# Side-chain changes in a minibinder against an MmcQ/YjbR family protein

A histidine in a loop between strands marked one side of the binding site on the target, an MmcQ/YjbR family DNA-binding protein from Opitutaceae. The rest of the site mixed hydrophobic and aromatic side chains with several lysines and arginines. All structures and binding effects described here were inferred by computation, and none was measured.

Target sequence: MAATLTLVRRLALALPEVTERLCHGTPTFYVRKKLMLRMWEDGETLVCKLPMELRDTLIDEAPDVFSTTDHYRDYPTVLINLNAVSPSVLATRITAAWREVAPAKLVAQHPTLST

Starting binder, 64 residues: MPNEDELTPEQRELYNIVREAILKYFGPEYLKAQDEYYDFVKEGITKEELLELIKDTFEFFPPP

Backbone model:
């Protein structure tokens, strides 16, 4: 089955101190008031925080899954095609977004989530 | 529904900062989004945290 918002919610909300709120009308995920993920309005694309230097590698290796646009090009995010991404890759990206955004002390409390 | 009367003067100032940022970067048609920050403000966000949150929102949501 292709990834869905239900799967995004399950994966994100299982992470320590992650919450979901609407922002500009779309589901948006935060850890301690810092934004880590947001759904596009189309319900098929996830904007996911990641280090800028990793984004180009992901797009080169899996352009059917990862992309960017002109707006996002200068920000540390990647677009994920939920219709193409596997659940395991999605889980990896969501956990990494949490690790990137969460306070260092919180990440240290959950060493099994730091990879 | 947001109730601004329940905000302290400091919280109300922070909530107004959200409104001004939405107007500046997104335009008046997006003012309903201010409601989405009420809980952050009520829960005790600092000004520094709020400014970071607004910056993050701008990064994730391109202006029209």
């Amino acid at each position: 089955m292709a990834a869905t918002l239900t799967l995004v919610r399950r994966l994100a909300l299982a992470l320590p101190e992650v919450t979901e709120r609407l922002c500009h009308g779309t589901p948006t995920f935060y850890v301690r008031k810092k934004l880590m993920l947001r759904m596009w309005e189309d319900g098929e694309t996830l904007v996911c925080k990641l280090p800028m230097e990793l984004r180009d590698t992901l797009i080169d290796e899996a352009p059917d899954v990862f992309s960017t646009t002109d707006h996002y090009r200068d920000y540390p995010t990647v677009l994920i095609n939920l219709n193409a991404v596997s659940p395991s890759v999605l889980a990896t990206r969501i956990t990494a977004a949490w690790r990137e955004v969460a306070p260092a002390k919180l990440v240290a409390q959950h060493p099994t989530l730091s990879t | 529904m947001p109730n601004e009367d329940e905000l302290t003067p400091e919280q109300r100032e922070l909530y107004n900062i959200v409104r001004e940022a939405i107007l500046k970067y997104f335009g008046p048609e997006y003012l309903k989004a201010q409601d989405e920050y009420y809980d952050f403000v009520k829960e005790g966000i600092t000004k520094e945290e709020l400014l970071e949150l607004i910056k993050d929102t701008f990064e994730f949501f391109p202006p029209p």

In the starting model, the binder's second helix ran past target R21, C23, H24, Y30 and K33. Its third helix and the loop after it reached the target strand from L35 to R38 and the region around H71 and Y75. Each candidate was made from, and compared with, the best design so far, called the template.

## F40W

F40W was predicted to improve binding greatly. In the binder's second helix, F40 had rested against target R21, Y30 and K33, and the tryptophan kept the same partners. Its larger ring probably covered more of the tyrosine and of the long basic side chains beside it. Salt bridges also appeared from binder E49 to target K33 and from binder D56 to target K34, although D56 left target L35. This candidate became the template.

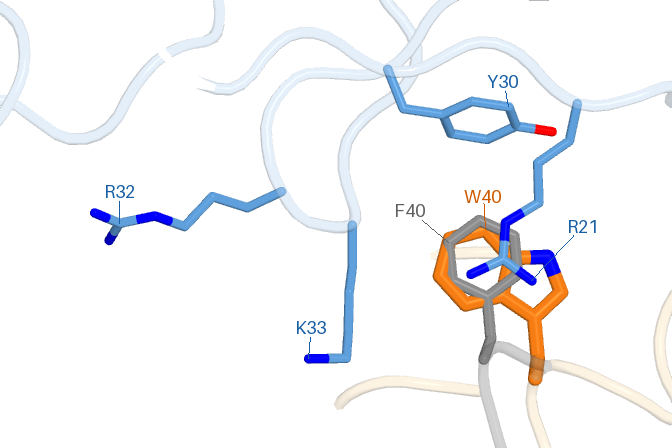
F40W is shown with the old side chain in gray, the new one in orange, and target R21, Y30, R32 and K33 in blue. Dashes in these pictures mark polar contacts in a single prediction; the description keeps to bonds found in a majority of the models.

## E36L

With E36L, the design was far less likely to bind, by the model. The glutamate, in the second helix, had lain along target L22, C23 and H24 and hydrogen-bonded to the backbone of H24 and G25. Leucine touched C23 and made a backbone hydrogen bond to target R21, but its side chain could not accept hydrogen bonds from the loop. Binder A33 also lost target H24, suggesting that the glutamate had helped hold this loop against the helix.

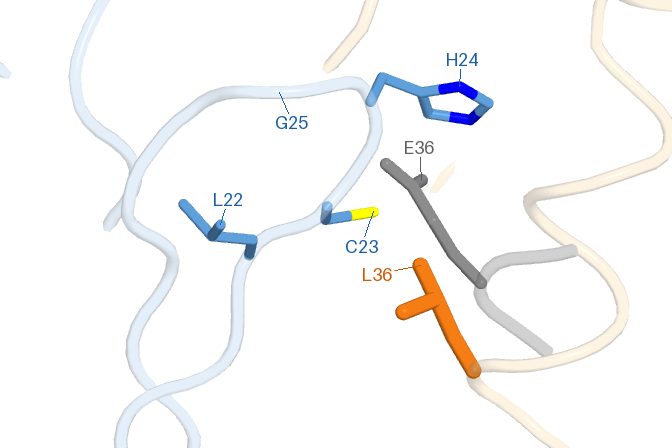
E36L is shown beside target L22, C23, H24 and G25.

## L53V

The L53V candidate was expected to be a weaker binder than the template. From the third helix, the leucine had reached target Y30, whereas valine touched target K33 instead. Binder E36 also lost its hydrogen bond to target G25. Valine is shorter and less favorable in helices, and either property could have contributed. Leucine was retained.

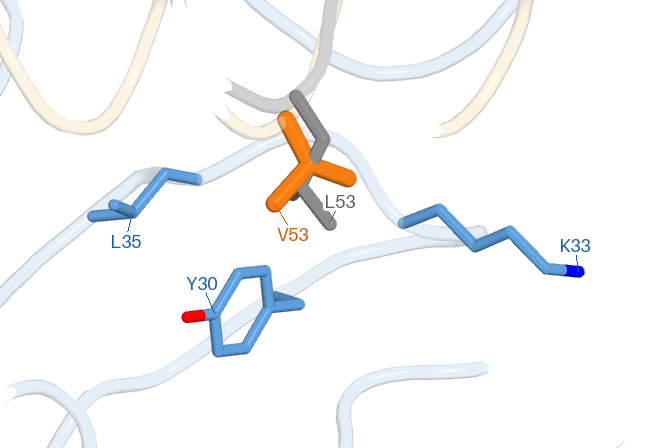
L53V is shown with target Y30, K33 and L35.

## W40Q

W40Q was predicted to be highly damaging. Glutamine kept the contact with target R21 but gave up Y30 and K33, and the salt bridges from binder E43 and E49 to target R21 and K33 disappeared. Together with F40W, this suggested that the patch favored a broad aromatic face, which may also have steadied the basic side chains for pairing with nearby acids.

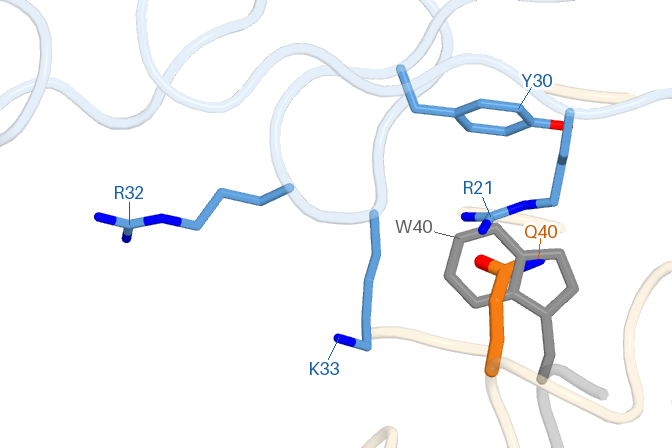
W40Q is shown with target R21, Y30, R32 and K33.

## F26L

The model made binding much less likely after F26L. In the template, this phenylalanine in the binder's first helix had leaned on target H24. Leucine made no lasting contact with the target, and binder E36 also stopped packing against the histidine. An aromatic ring seemed to be needed to reach H24, though altered packing within the binder may have mattered too. F26 stayed.

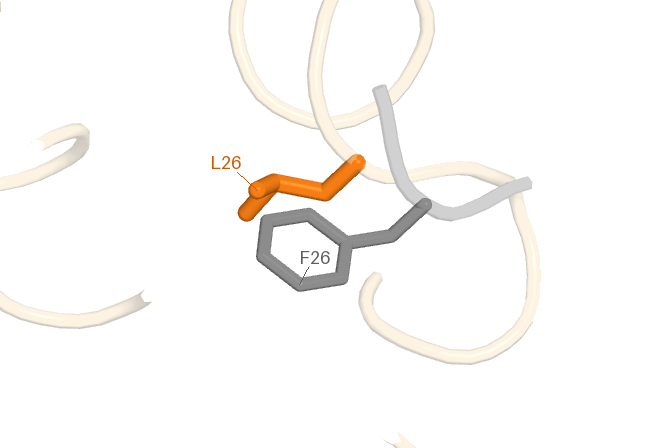
F26L is shown with the old binder superimposed on the new pose and no target residue near enough to be drawn.

## F60M

F60M was predicted to impair binding. Binder F60, in the third helix, had filled a pocket lined by target L35, M36, L37, R38, V47, K49 and T77, while its backbone hydrogen-bonded to R38 and Y72. Methionine preserved those bonds and most of the packing but missed M36 and T77. The adjacent binder E59 lost its salt bridge to target K49. A flexible, narrow side chain apparently filled the pocket less well than a ring, and the change was dropped.

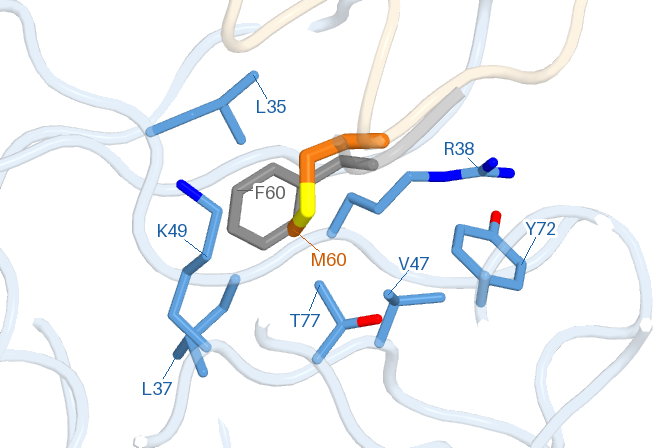
F60M is shown among target L35, L37, R38, V47, K49, Y72 and T77.

## E59Q

A much weaker binder was expected from E59Q. The glutamate in the third helix had formed a salt bridge with target K49 and packed against Y75 and P76, but glutamine retained only Y75. Salt bridges from binder E49, E52 and D56 to target K33 and K34 vanished as well. Because glutamine is close to glutamate in size and shape, the missing negative charge was the likeliest cause.

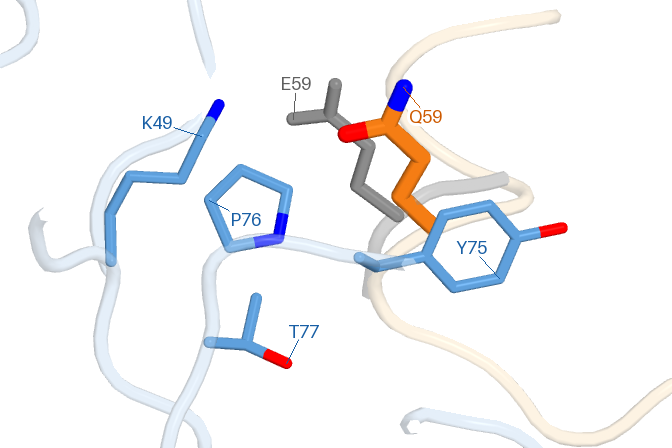
E59Q is shown with target K49, Y75, P76 and T77.

## A33I and F61W

Together, A33I and F61W were predicted to be tolerated, with no clear gain. Isoleucine in the second helix touched target H24, as alanine had. In the loop after the third helix, tryptophan kept the phenylalanine's contacts with target C23, H24 and R38 and added T28. There appeared to be room for larger side chains, although opposing effects could have cancelled. Neither change was carried forward.

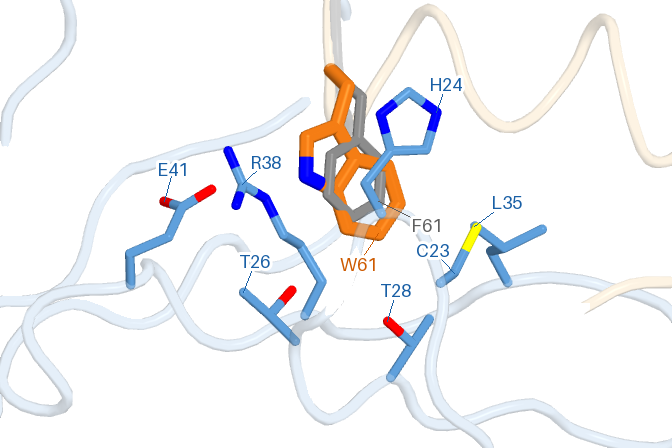
F61W is shown with target C23, H24, T26, T28, L35, R38 and E41.

## F26M and E59M

The combination of F26M and E59M was predicted to impair binding severely. Methionine at binder position 26 failed to hold target H24, as leucine had. At position 59, methionine touched target Y75 and gained a backbone hydrogen bond to H71, but lost K49 and P76. Both losses echoed earlier single changes, so the penalty could not be assigned to either alone.

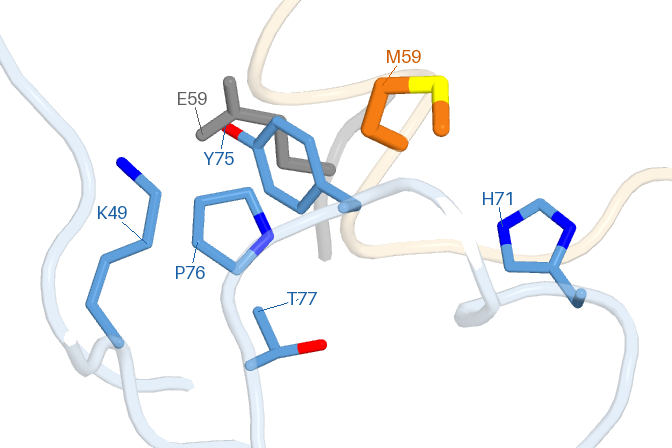
E59M is shown with target K49, H71, Y75, P76 and T77.

## D39E

D39E was predicted to be advantageous. Both aspartate and glutamate at this position in the second helix only grazed target R21, and the one new contact lay elsewhere, between binder T57 and target L35. The contacts did not readily explain the gain, though glutamate's greater preference for helices may have helped. The new template carried W40 and E39.

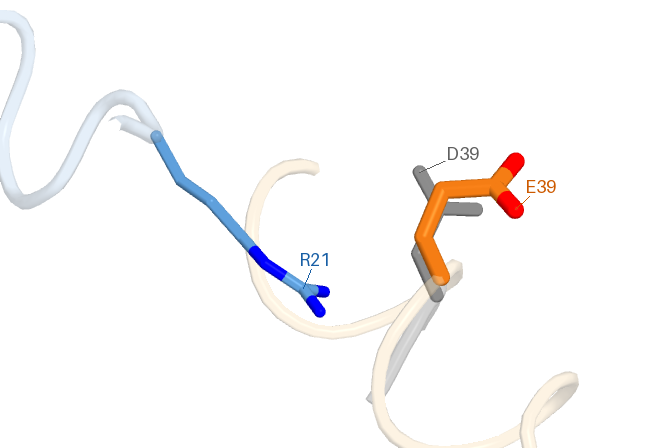
D39E is shown beside target R21.

## F60M in the presence of E39

On this template, F60M made the design less likely to bind, by the model. Methionine again kept the backbone hydrogen bonds to target R38 and Y72 while failing to reach M36 and T77. This time binder F26 and A33 also lost target H24. The surrounding shifts differed between the two tests, which left incomplete filling of the pocket as the most consistent explanation.

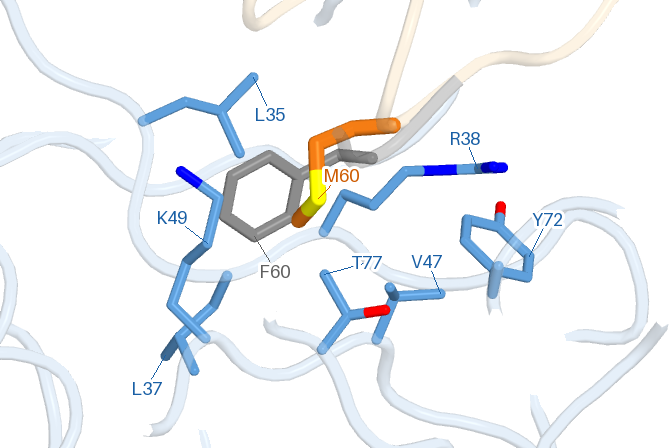
F60M is shown with target L35, L37, R38, V47, K49, Y72 and T77.

## F26Y and E59K

The candidate carrying F26Y and E59K was expected to be a far weaker binder. Tyrosine maintained the ring contact with target H24. Lysine at binder position 59 kept target Y75 and made a backbone hydrogen bond to H71, but lost P76 and replaced the acidic partner of target K49 with a like charge. The charge reversal was the more plausible culprit, given E59Q, although this pair did not isolate it.

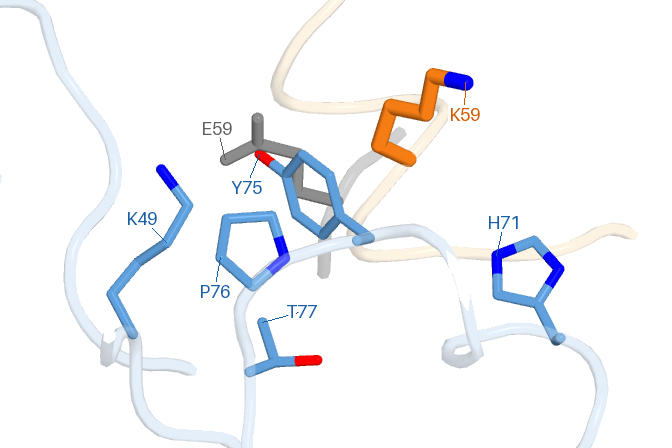
E59K is shown with target K49, H71, Y75, P76 and T77.

## F26Y and E29K

Pairing F26Y with E29K was predicted to improve binding. Binder Y26 sat against target H24, as the phenylalanine had, and loop position 29 had no persistent target contact as either glutamate or lysine. No contact was gained, and binder T57 left target L35, so the contacts did not account for the result. Neither change could be credited alone, but tyrosine was evidently compatible with the site. Both entered the template.

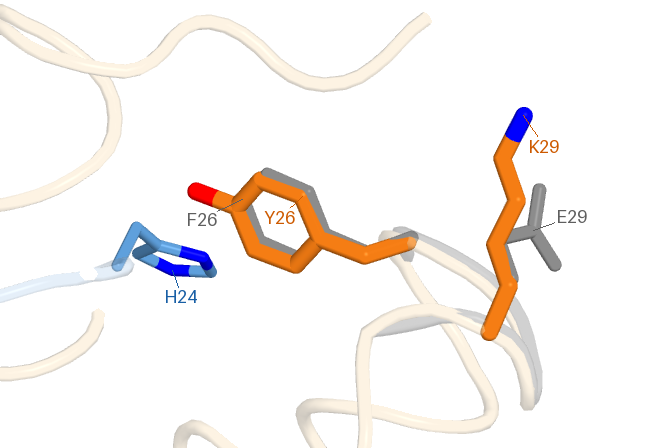
F26Y and E29K are shown with target H24.

## P63A

P63A was predicted to be damaging. The proline, in the binder's terminal loop, had only brushed target H71 and Y75. Alanine gained a backbone hydrogen bond to H71, while binder E59 lost one to target T77. Proline restricts backbone motion, so its value may have lain in shaping the tail more than in direct contact. It was retained.

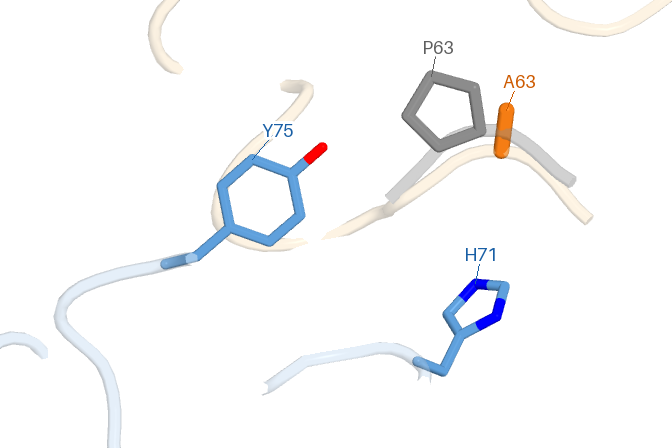
P63A is shown beside target H71 and Y75.

## E36H

By the model, E36H left the design far less likely to bind. Histidine packed against target R21, C23 and Y30 and hydrogen-bonded to the tyrosine, abandoning the glutamate's bonds to the backbone of H24 and G25. Nearby salt bridges rearranged, with binder E43 switching from target R21 to K33. As with leucine, new contacts did not appear to compensate for releasing the target loop.

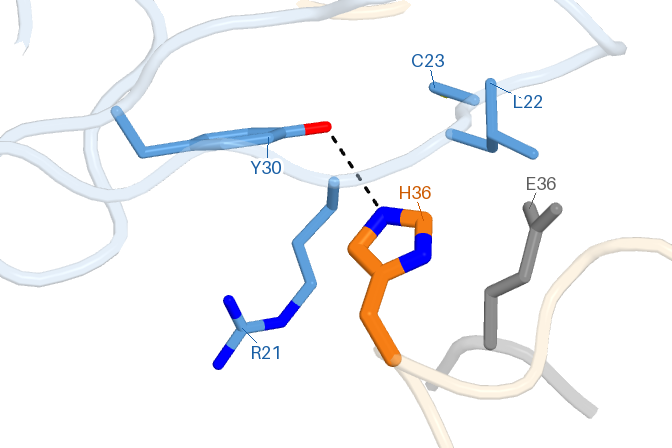
E36H is shown with target R21, L22, C23 and Y30, with the old binder superimposed on the new pose.

## E59Q and P63S

E59Q combined with P63S was predicted to be very damaging. Glutamine again kept only target Y75, losing the salt bridge to K49, the packing against P76 and the backbone hydrogen bond to T77. Serine touched target H71, but the neighboring binder P62 lost its hydrogen bond to that residue. E59Q alone had carried a large penalty on an earlier template, and the serine's share remained unknown.

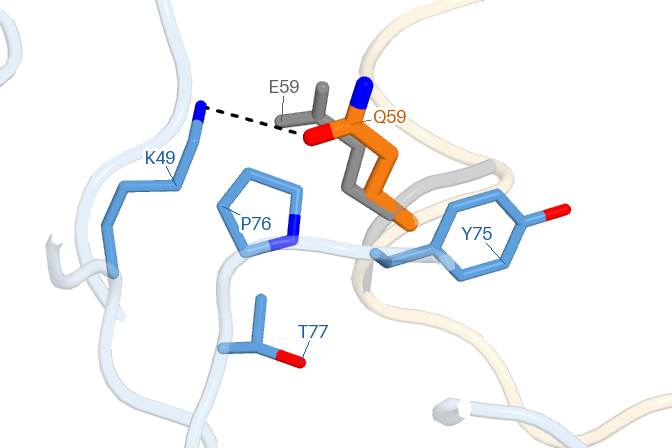
E59Q is shown beside target K49, Y75, P76 and T77.

## E52D

The E52D candidate was expected to bind about as well as the template. The glutamate in the third helix had formed a salt bridge with target K34, whereas the shorter aspartate had no stable target contact. This bridge seemed dispensable, perhaps because binder D56 also paired with K34. The template was unchanged.

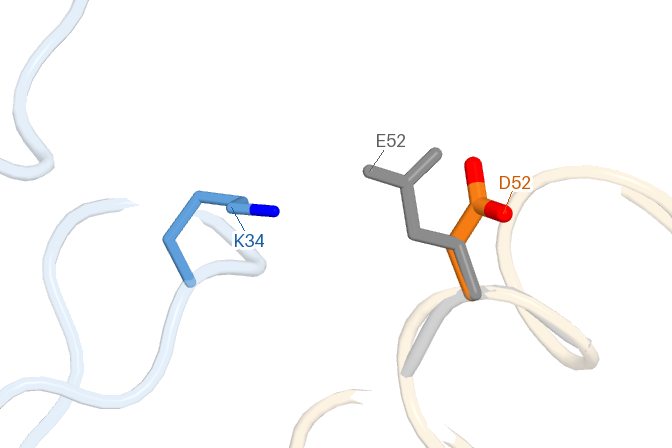
E52D is shown beside target K34.

## E49R

E49R was predicted to be tolerated, leaving binding essentially unchanged. The glutamate in the third helix had packed against target K33 and formed a salt bridge with it. Arginine kept the packing and hydrogen-bonded to that lysine's backbone, while bringing a positive charge near target K34, which lost its bridge to binder E52. The new bond may have offset the less favorable charges. The change was not adopted.

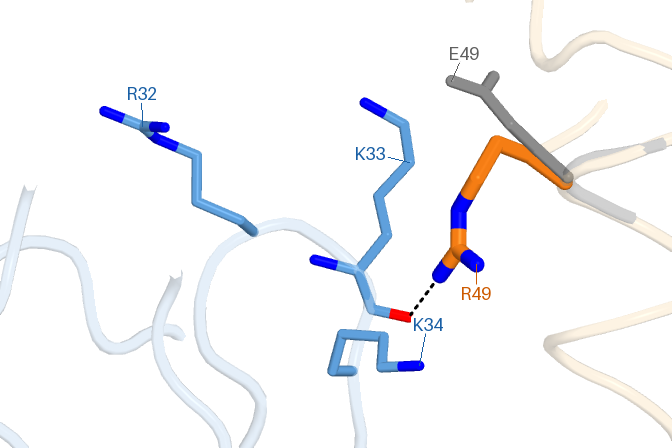
E49R is shown with target R32, K33 and K34.

## E59Y

E59Y was predicted to impair binding sharply. Tyrosine touched target Y75 and made a backbone hydrogen bond to H71, but lost the glutamate's links to K49, P76 and T77. Like every other replacement tried at this position, it left target K49 without this acidic partner, and an aromatic ring appeared to be no substitute.

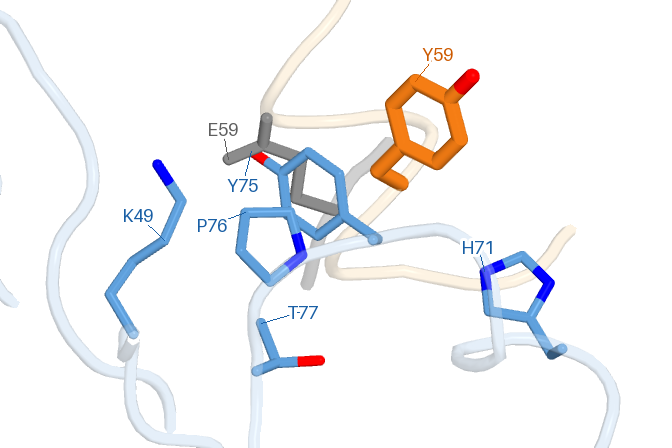
E59Y is shown with target K49, H71, Y75, P76 and T77.

## The resulting design and what the target favored

The best design carried F26Y, E29K, D39E and F40W. It was expected to be a much stronger binder than the starting design, and its interface was modelled with confidence.

Final binder sequence: MPNEDELTPEQRELYNIVREAILKYYGPKYLKAQDEYYEWVKEGITKEELLELIKDTFEFFPPP

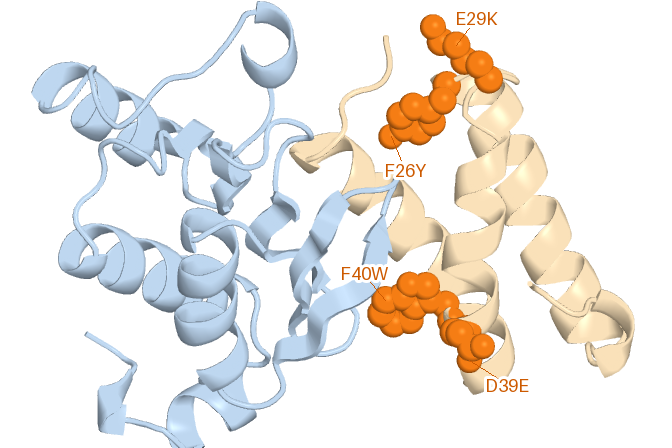
The whole final complex is shown with the target in pale blue, the binder in pale orange, and the side chains that differ from the start as orange spheres.

The predictions favored aromatic side chains at three binder positions: tryptophan at 40 against target R21, Y30 and K33; phenylalanine at 60 in the pocket around target L35, L37 and V47; and phenylalanine or tyrosine at 26 against target H24. They also favored two glutamates, with binder E36 hydrogen-bonding to the backbone of target H24 and G25, and binder E59 pairing with target K49. Leucine at 53, reaching target Y30, and proline at 63 were preferred to the smaller residues tried.

Salt bridges differed in their predicted value, since those of binder E49 and E52 could each be given up at no evident cost. Larger side chains at binder positions 33 and 61 were accepted together without benefit. The predictions argued most strongly against removing the charge at binder position 59, replacing the glutamate that held the target loop from position 36, or giving up the rings at positions 26 and 40.